# A nanobody interface on a DUF3224 domain

The site considered here, on a DUF3224 domain-containing protein from the Terrabacteria group, posed a problem of mixed chemistry. Its strands and short loops are rich in glycine and alanine, which offer a partner little besides backbone, yet these lie among acidic and aromatic side chains. A 118-residue nanobody had to accommodate all three kinds of surface.

Target sequence: MSVKASGTFDVTGWDEQAKDTRPDGTVVTRVRVTKTFHGDLAGTSVTEIQTVTTAAGPTAYVGVECFEGTLHGRKGTFVLQHSAGNDAAGEEWLRWQIVSTSGTGALAGLHGEGQITVDGDGRHFYALDYELP

Starting nanobody sequence: QVQLVESGGGMVQPGGSLRLSCAASGFAIKLYAMSWVRRAPGKGPEWVSTIRGRRGTTNYADSVKGRFTISRDNAKNTLYLQMNSLKPEDTALYYCAARRFLRPDTHWGQGTQVTVSS

Predicted starting complex, target first:
């Protein structure tokens, strides 16, 4: 039976580390992203992402997100696969999945997945469905 | 070259209506979160409404729900704000704003003035 965790986060850093503009106008950017989480997750993460924006406008990214802090008061670290994008029609998708066996400390054995949504004024909300042994 | 040009502001009596337009160029508005933000005299910016995504999902600040309607015409690349039942407290400079999906930066227009006076 999964447990739900929710809250908000702030993006505290967006550090572009490399940028490549291809001849067709596609822009590929490697970015180090930092976040501070509030709510049922309390702590910080660092995500290394590679973003792609095509000349026509659609954007996507993939990354590895390393969290450190507490989940419902349980202290530890874990890693998430994080990807998102849109298409030319504006259809949006996101995957945010805990990497199996990445949990440490009180989070050993953590698995699950979640969602990130952004409200109208740009605030980030998360929801995570997880299990612990 | 992202450009946003607002129009449609003016003076109106309380209870009146105005329709604001924002003509966008250099990008397809359907790929952006398109917002209206206003700045009243002596106040900081206040988010009003956003439309985004393929289906045109809308959100409104509580202060304008039921009175304002955001819409867009993707073929004309134009964002709209229909403002009904206007109140003196709606007096502000209204800006069009665009945020690309998954990017933190926001592009702004220069604004259009709305004045509601009794």
């Amino acid at each position: 039976m999964s447990v739900k965790a929710s809250g908000t986060f702030d993006v505290t850093g967006w550090d572009e580390q490399a940028k490549d503009t291809r001849p067709d106008g596609t822009v590929v950017t490697r970015v180090r992203v930092t976040k501070t989480f509030h709510g049922d997750l309390a702590g910080t993460s660092v995500t290394e992402i590679q973003t792609v924006t095509t000349a026509a406008g659609p954007t996507a990214y993939v990354g590895v997100e390393c969290f450190e802090g507490t989940l419902h008061g349980r202290k530890g670290t874990f890693v998430l696969q994080h990807s998102a994008g849109n298409d030319a029609a504006g259809e949006e998708w996101l995957r945010w999945q805990i990497v199996s066996t990445s949990g440490t400390g009180a989070l050993a054995g953590l698995h699950g997945e979640g969602q990130i949504t952004v409200d109208g004024d740009g605030r980030h909300f998360y929801a995570l469905d997880y299990e612990l042994p | 070259q992202v450009q946003l040009v607002e129009s449609g502001g003016g003076m109106v009596q309380p209870g009146g209506s105005l329709r604001l337009s924002c003509a966008a160029s250099g990008f397809a508005i359907k790929l952006y979160a398109m917002s209206w933000v206003r700045r009243a005299p002596g106040k900081g910016p206040e988010w009003v409404s956003t439309i985004r995504g393929r289906r045109g999902t809308t959100n409104y600040a509580d202060s304008v729900k039921g009175r304002f309607t955001i819409s867009r015409d993707n073929a004309k690349n134009t964002l709209y704000l229909q403002m009904n039942s206007l109140k003196p407290e709606d007096t502000a400079l209204y800006y069009c704003a665009a945020r690309r999906f998954l990017r933190p930066d926001t592009h702004w227009g220069q604004g259009t003035q709305v004045t509601v006076s009794s």

All structures and binding outcomes described here were computed, and none was measured. Residues are numbered sequentially along each chain, not by an antibody scheme. In each round, a script made substitutions in the best design so far, called the reference.

## CDR2 and the target's glycines

Round 1 made T50D, replacing a threonine that lay against target G120 and hydrogen-bonded to its backbone. The substitution seemed to leave predicted affinity lower, and it was not kept. No reliable pose emerged, although a carboxylate would plausibly be a poor substitute for a hydroxyl so close to the backbone.

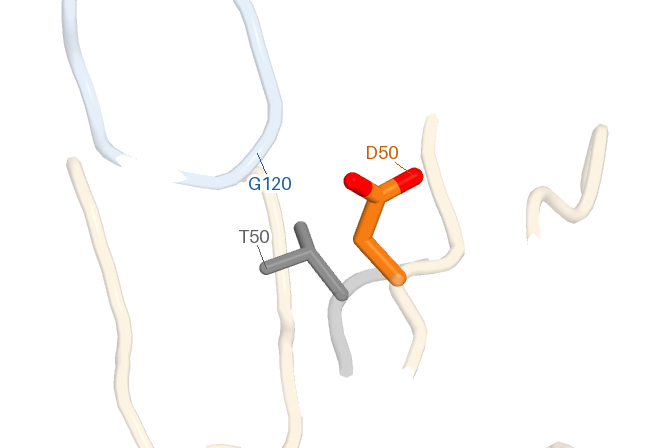
T50D beside target G120, with the old side chain in gray, the new one in orange and target residues in blue. The close-ups each come from a single predicted structure, whose polar contacts are dashed; the text counts only contacts that most of the models share.

Round 2 made R54K. The arginine rested on target A89, G90 and E91, with a backbone-to-backbone hydrogen bond to G90 and a salt bridge to E91. The variant was predicted to bind about as well, and the reference stood. Lysine preserved everything except the salt bridge, suggesting that this ion pair contributed little.

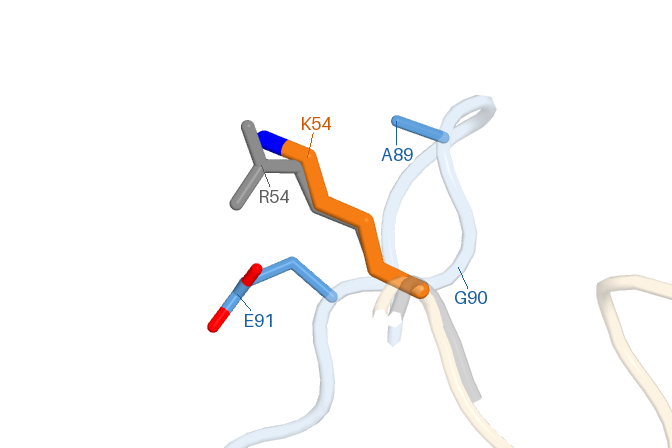
R54K with target A89, G90 and E91.

Round 3 made G53H, at a glycine that only grazed target G90 and E92. One would expect this variant to bind far more weakly than the reference, and it was set aside. The complex could not be modelled with confidence. The ring may have lacked room, or CDR2 may have needed glycine's backbone freedom.

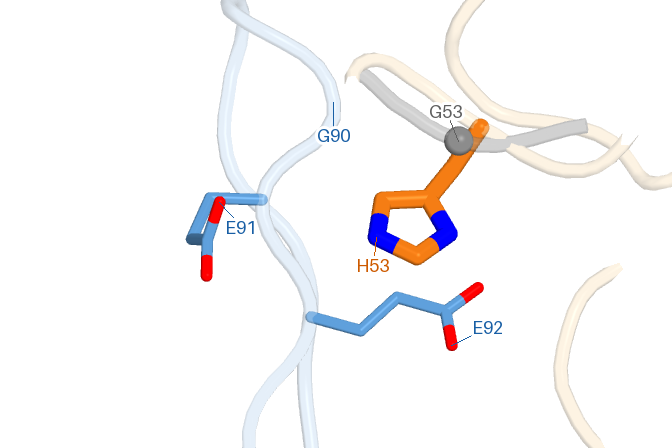
G53H with target G90, E91 and E92.

## CDR1 and the target's A88–E92 segment

Round 4 combined K30H + L31F. The lysine hydrogen-bonded to the backbone of target A88, and the leucine lay against target G57, P58 and A88. In silico, the pair lowered affinity sharply and was discarded. Without a dependable pose, contacts could not explain the loss or assign it to either substitution.

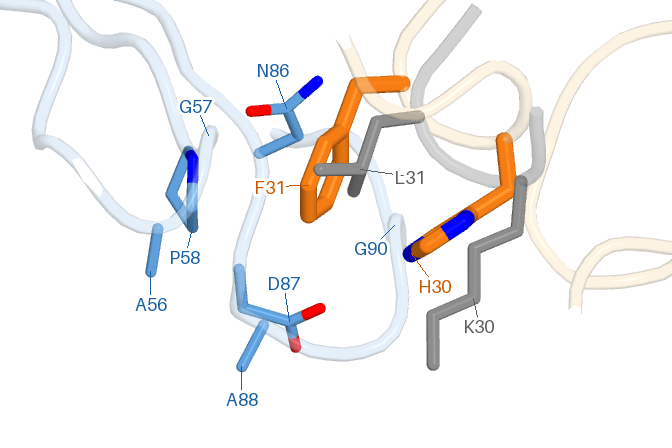
K30H + L31F among target A56–P58, N86–A88 and G90.

Round 5 made K30W, again replacing the lysine bonded to target A88. The computed effect on binding was roughly neutral, so the reference was unchanged. Tryptophan kept the hydrogen bond and reached target A89, but binder L31 lost contact with target A88. Gain and loss may have cancelled.

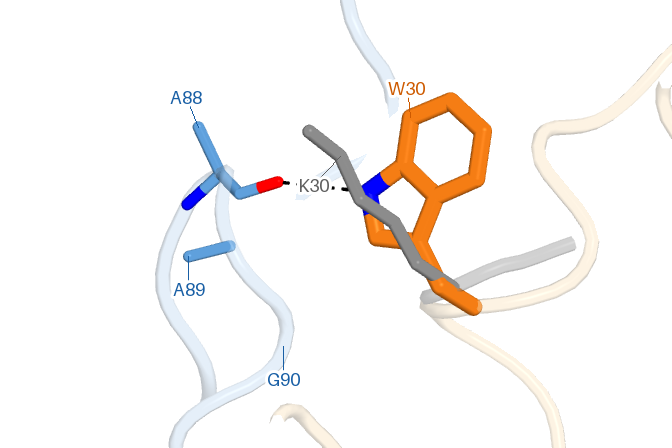
K30W with target A88, A89 and G90.

Round 6 made K30L at the same lysine, whose partner was the target A88 backbone. Predicted affinity came out ahead, and the variant became the reference. Leucine gave up the hydrogen bond and settled against target A89 and G90. A compact nonpolar group probably covered these small residues well enough to repay the lost bond.

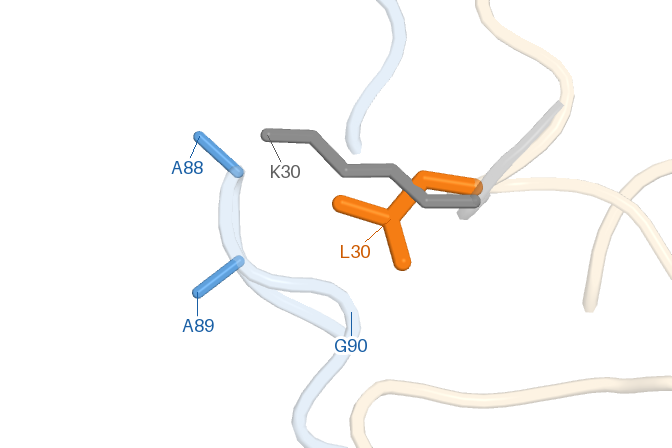
K30L with target A88, A89 and G90.

Round 7 made A33W, at an alanine with no persistent target contact. The substitution appeared to leave modelled affinity higher and was carried forward. Tryptophan hydrogen-bonded to target E92 and packed against E92 and V118, while binder R52 exchanged its salt bridge with E92 for a hydrogen bond to the target V118 backbone. The indole likely filled unused space, supplying both a broad face and a hydrogen-bond donor.

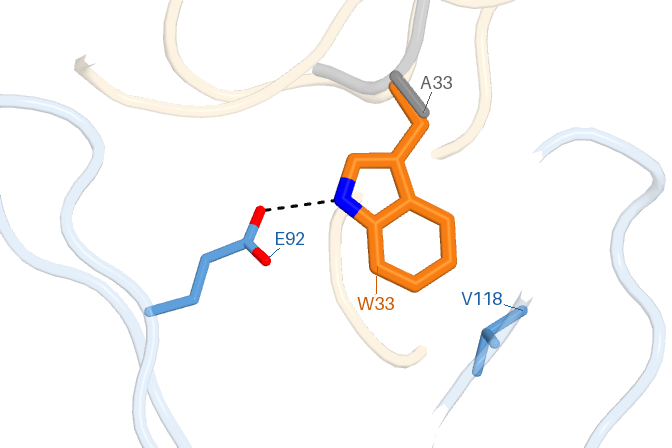
A33W with target E92 and V118.

Round 8 combined L30H + R54K. The leucine touched target A89 and G90, while the arginine lay along target A89–E91 with its backbone bond and salt bridge. The pair was predicted to make the nanobody bind better, and both entered the reference. Histidine contacted target A89 and restored the hydrogen bond to the A88 backbone, lysine again lost only the salt bridge, and binder R100 gained contact with target T53. The earlier neutrality of R54K hinted at a role for histidine, but neither substitution was isolated in this background.

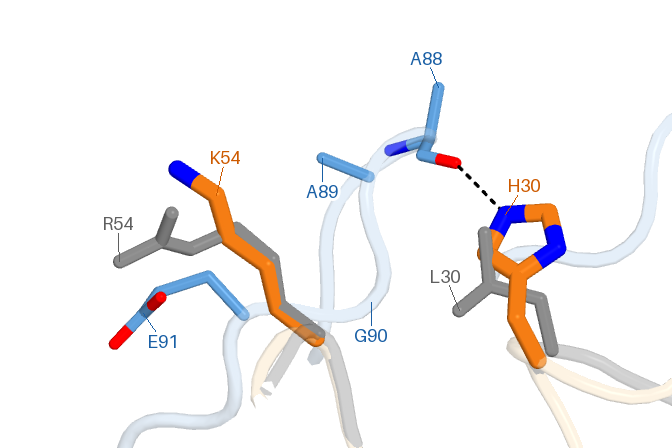
L30H + R54K along target A88–E91.

## Contacts around target G120, E92 and P58

Round 9 combined T50S + P104V. The threonine touched and hydrogen-bonded to target G120, and the CDR3 proline rested on target W14. Weaker binding would be expected of this variant, which was dropped. Both new residues kept those contacts, and binder R103 gained one with target W14, so the contacts did not explain the decline.

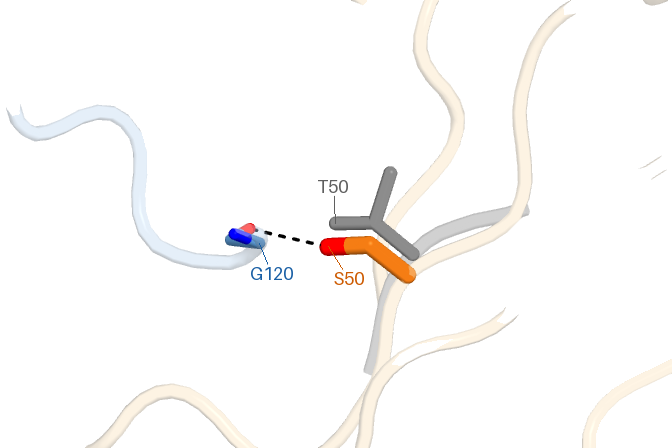
T50S beside target G120.

Round 10 combined W33Y + R52Y. The tryptophan hydrogen-bonded to target E92 and covered E92 and V118, while the arginine bonded to the V118 backbone. In silico, affinity fell steeply, and the reference was retained. Binder Y33 held E92 but lost V118, and binder Y52 merely brushed E92. Binder K54 also lost its backbone bond, and CDR3 gained some contacts while losing others. Releasing target V118 at both positions may have unsettled the wider interface.

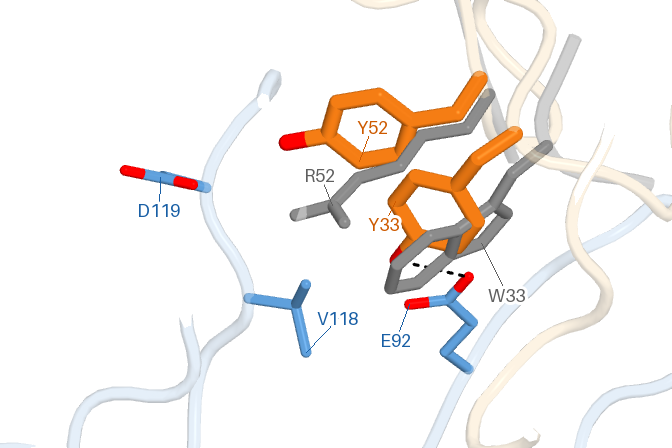
W33Y + R52Y with target E92, V118 and D119.

Round 11 made L31F alone, at the leucine lying against target G57, P58 and A88. The predicted effect on binding was negative, and leucine stayed. Phenylalanine added target A56 and G90 to those contacts, but binder H30 lost its hold on target A88 and A89. The larger ring apparently gained surface at its neighbour's expense.

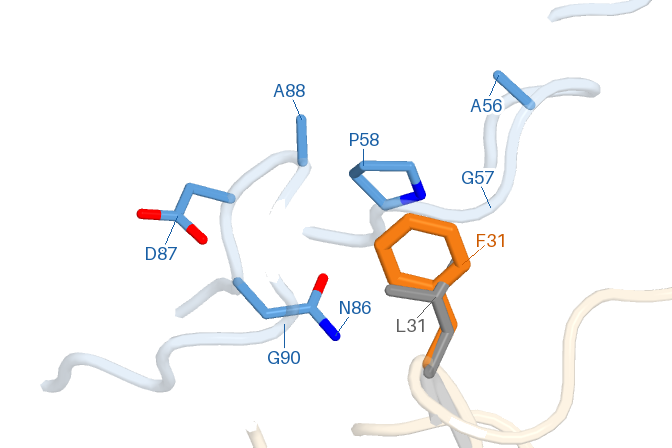
L31F among target A56–P58, N86–A88 and G90.

## CDR3, its neighbouring loops and the target's strands

Round 12 combined N59D + R103L. The CDR2 asparagine touched target G120, while the CDR3 arginine formed a salt bridge with target E16 and touched target T53. Computed affinity came out ahead of the reference, and both substitutions were adopted. Aspartate added a hydrogen bond to the G120 backbone, and leucine packed against target W14, T51 and T59. The new bond, the nonpolar packing on an indole and two threonines, or both could have outweighed the lost salt bridge.

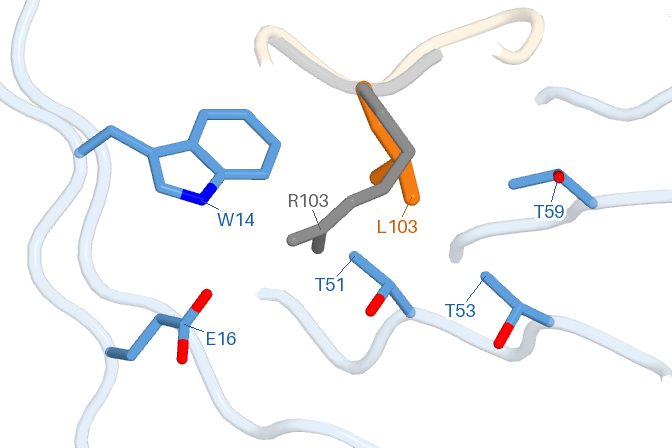
R103L with target W14, E16, T51, T53 and T59.

Round 13 combined H30Y + F101Q. The histidine bonded to target A88 and touched A89, and the CDR3 phenylalanine lay across target G85, N86 and E92. The pair seemed to leave predicted affinity much lower and was not kept. Tyrosine preserved the histidine's contacts and also packed against A88, whereas glutamine retained only E92. Binder K54 and R100 each lost packing too. Removal of the aromatic cover at binder position 101 was a plausible cause, though it was not tested alone.

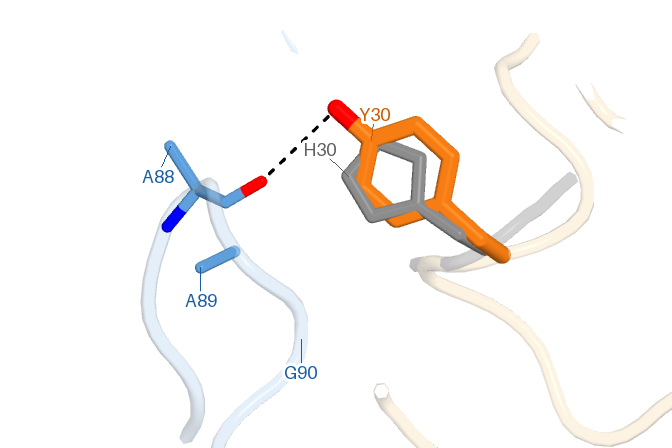
H30Y with target A88, A89 and G90.

Round 14 made G53L, at the CDR2 glycine that skirted target G90 and E92. The nanobody was predicted to bind far worse, so glycine remained. Leucine contacted target N86, G90 and E92, and binder R55 reached target E91. However, binder K54 lost its backbone bond to G90 and its packing on E91, and binder H30 lost target A89. As with histidine, added bulk here probably prevented the two backbones from lying close together.

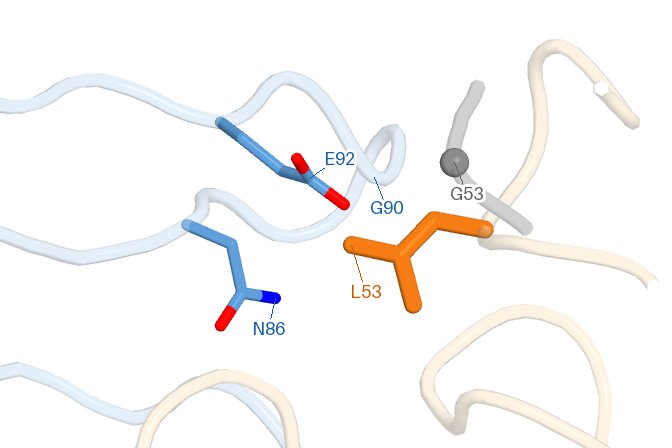
G53L with target N86, G90 and E92.

Round 15 combined L31F + L103I. Binder L31 touched target G57, P58 and A88 and made a backbone hydrogen bond to target N86, while binder L103 touched target W14, T51 and T59. One would expect this variant to bind more weakly, and it was passed over. Phenylalanine again spread to target A56 and G90, but the N86 bond, binder H30's contacts and binder K54's backbone bond disappeared. Isoleucine touched only target T51 and T53. Given round 11, L31F may have sufficed for the decline, leaving the role of L103I uncertain.

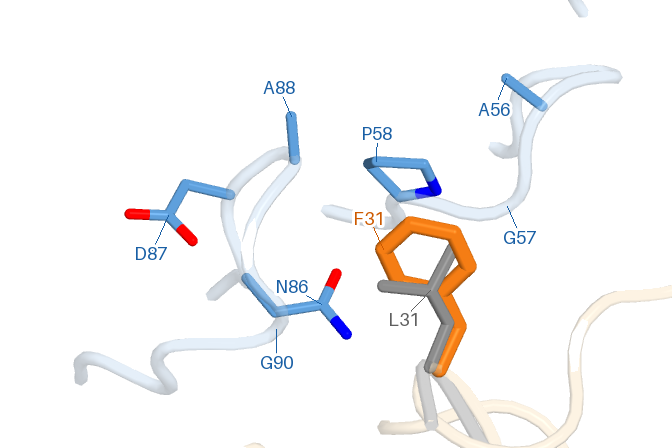
L31F with target A56–P58, N86–A88 and G90.

Round 16 combined F101N + L102V in CDR3. The phenylalanine covered target G85, N86 and E92, and the leucine sat against target T59, A60, Y61 and A84. In silico, the pair greatly reduced affinity, and the reference held. Asparagine scarcely reached E92, valine kept only T59 and Y61, and binder K54, R100 and L103 each lost packing. Shortening two adjacent side chains probably left the strands poorly covered, although their separate effects were unresolved.

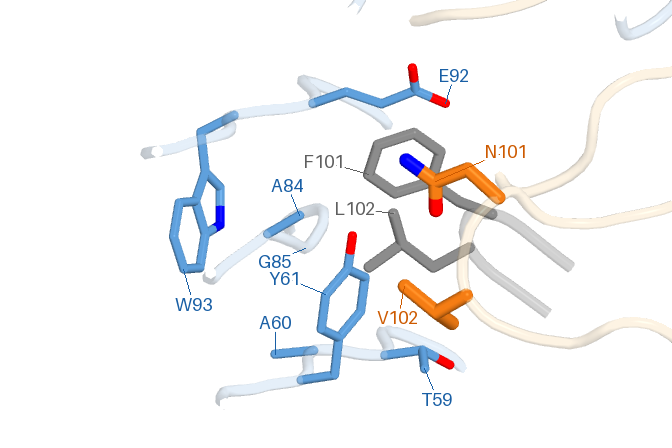
F101N + L102V with target T59–Y61, A84, G85, E92 and W93.

## The interface as a whole

The best design was that of round 12, carrying K30H + A33W + R54K + N59D + R103L. It was predicted to bind far better than the starting nanobody, and its interface was modelled with confidence.

Final nanobody sequence: QVQLVESGGGMVQPGGSLRLSCAASGFAIHLYWMSWVRRAPGKGPEWVSTIRGKRGTTDYADSVKGRFTISRDNAKNTLYLQMNSLKPEDTALYYCAARRFLLPDTHWGQGTQVTVSS

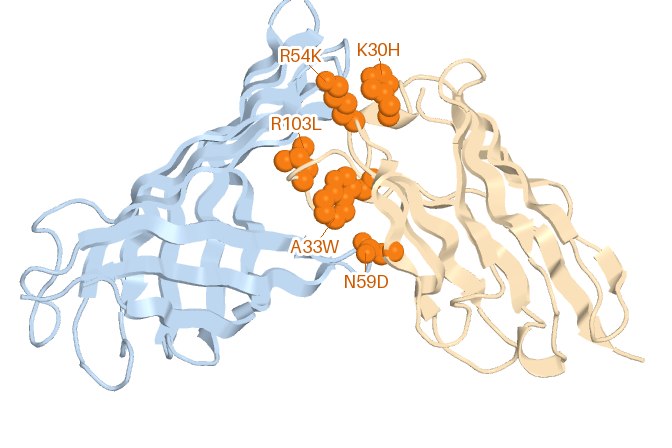
The final complex, with the target in pale blue, the binder in pale orange and side chains that differ from the start as orange spheres.

The predictions favored a binder that hydrogen-bonded to exposed target backbone. Binder H30 engaged target A88, K54 engaged target G90, R52 engaged target V118, and T50, D59 and framework W47 converged on target G120. Salt bridges appeared more dispensable: lysine served about as well as arginine at binder position 54, and the best design had given up the original ion pairs, although binder R55 paired with target E91.

Around these bonds, the predictions favored nonpolar side chains of suitable size. Tryptophan at binder position 33 spanned target E92 and V118, and leucine at 31 fitted beside target P58. In CDR3, where the evidence came only from paired substitutions, the favored set was phenylalanine at 101, leucines at 102 and 103, and proline at 104, with the last two against target W14.

The predictions argued most directly against bulk at binder G53, phenylalanine at 31 and aspartate at 50. They also disfavored the paired tyrosines at 33 and 52, and both combinations that put a polar amide at 101. Extra contact was not favored where it cost neighbouring residues their hydrogen bonds to the target backbone.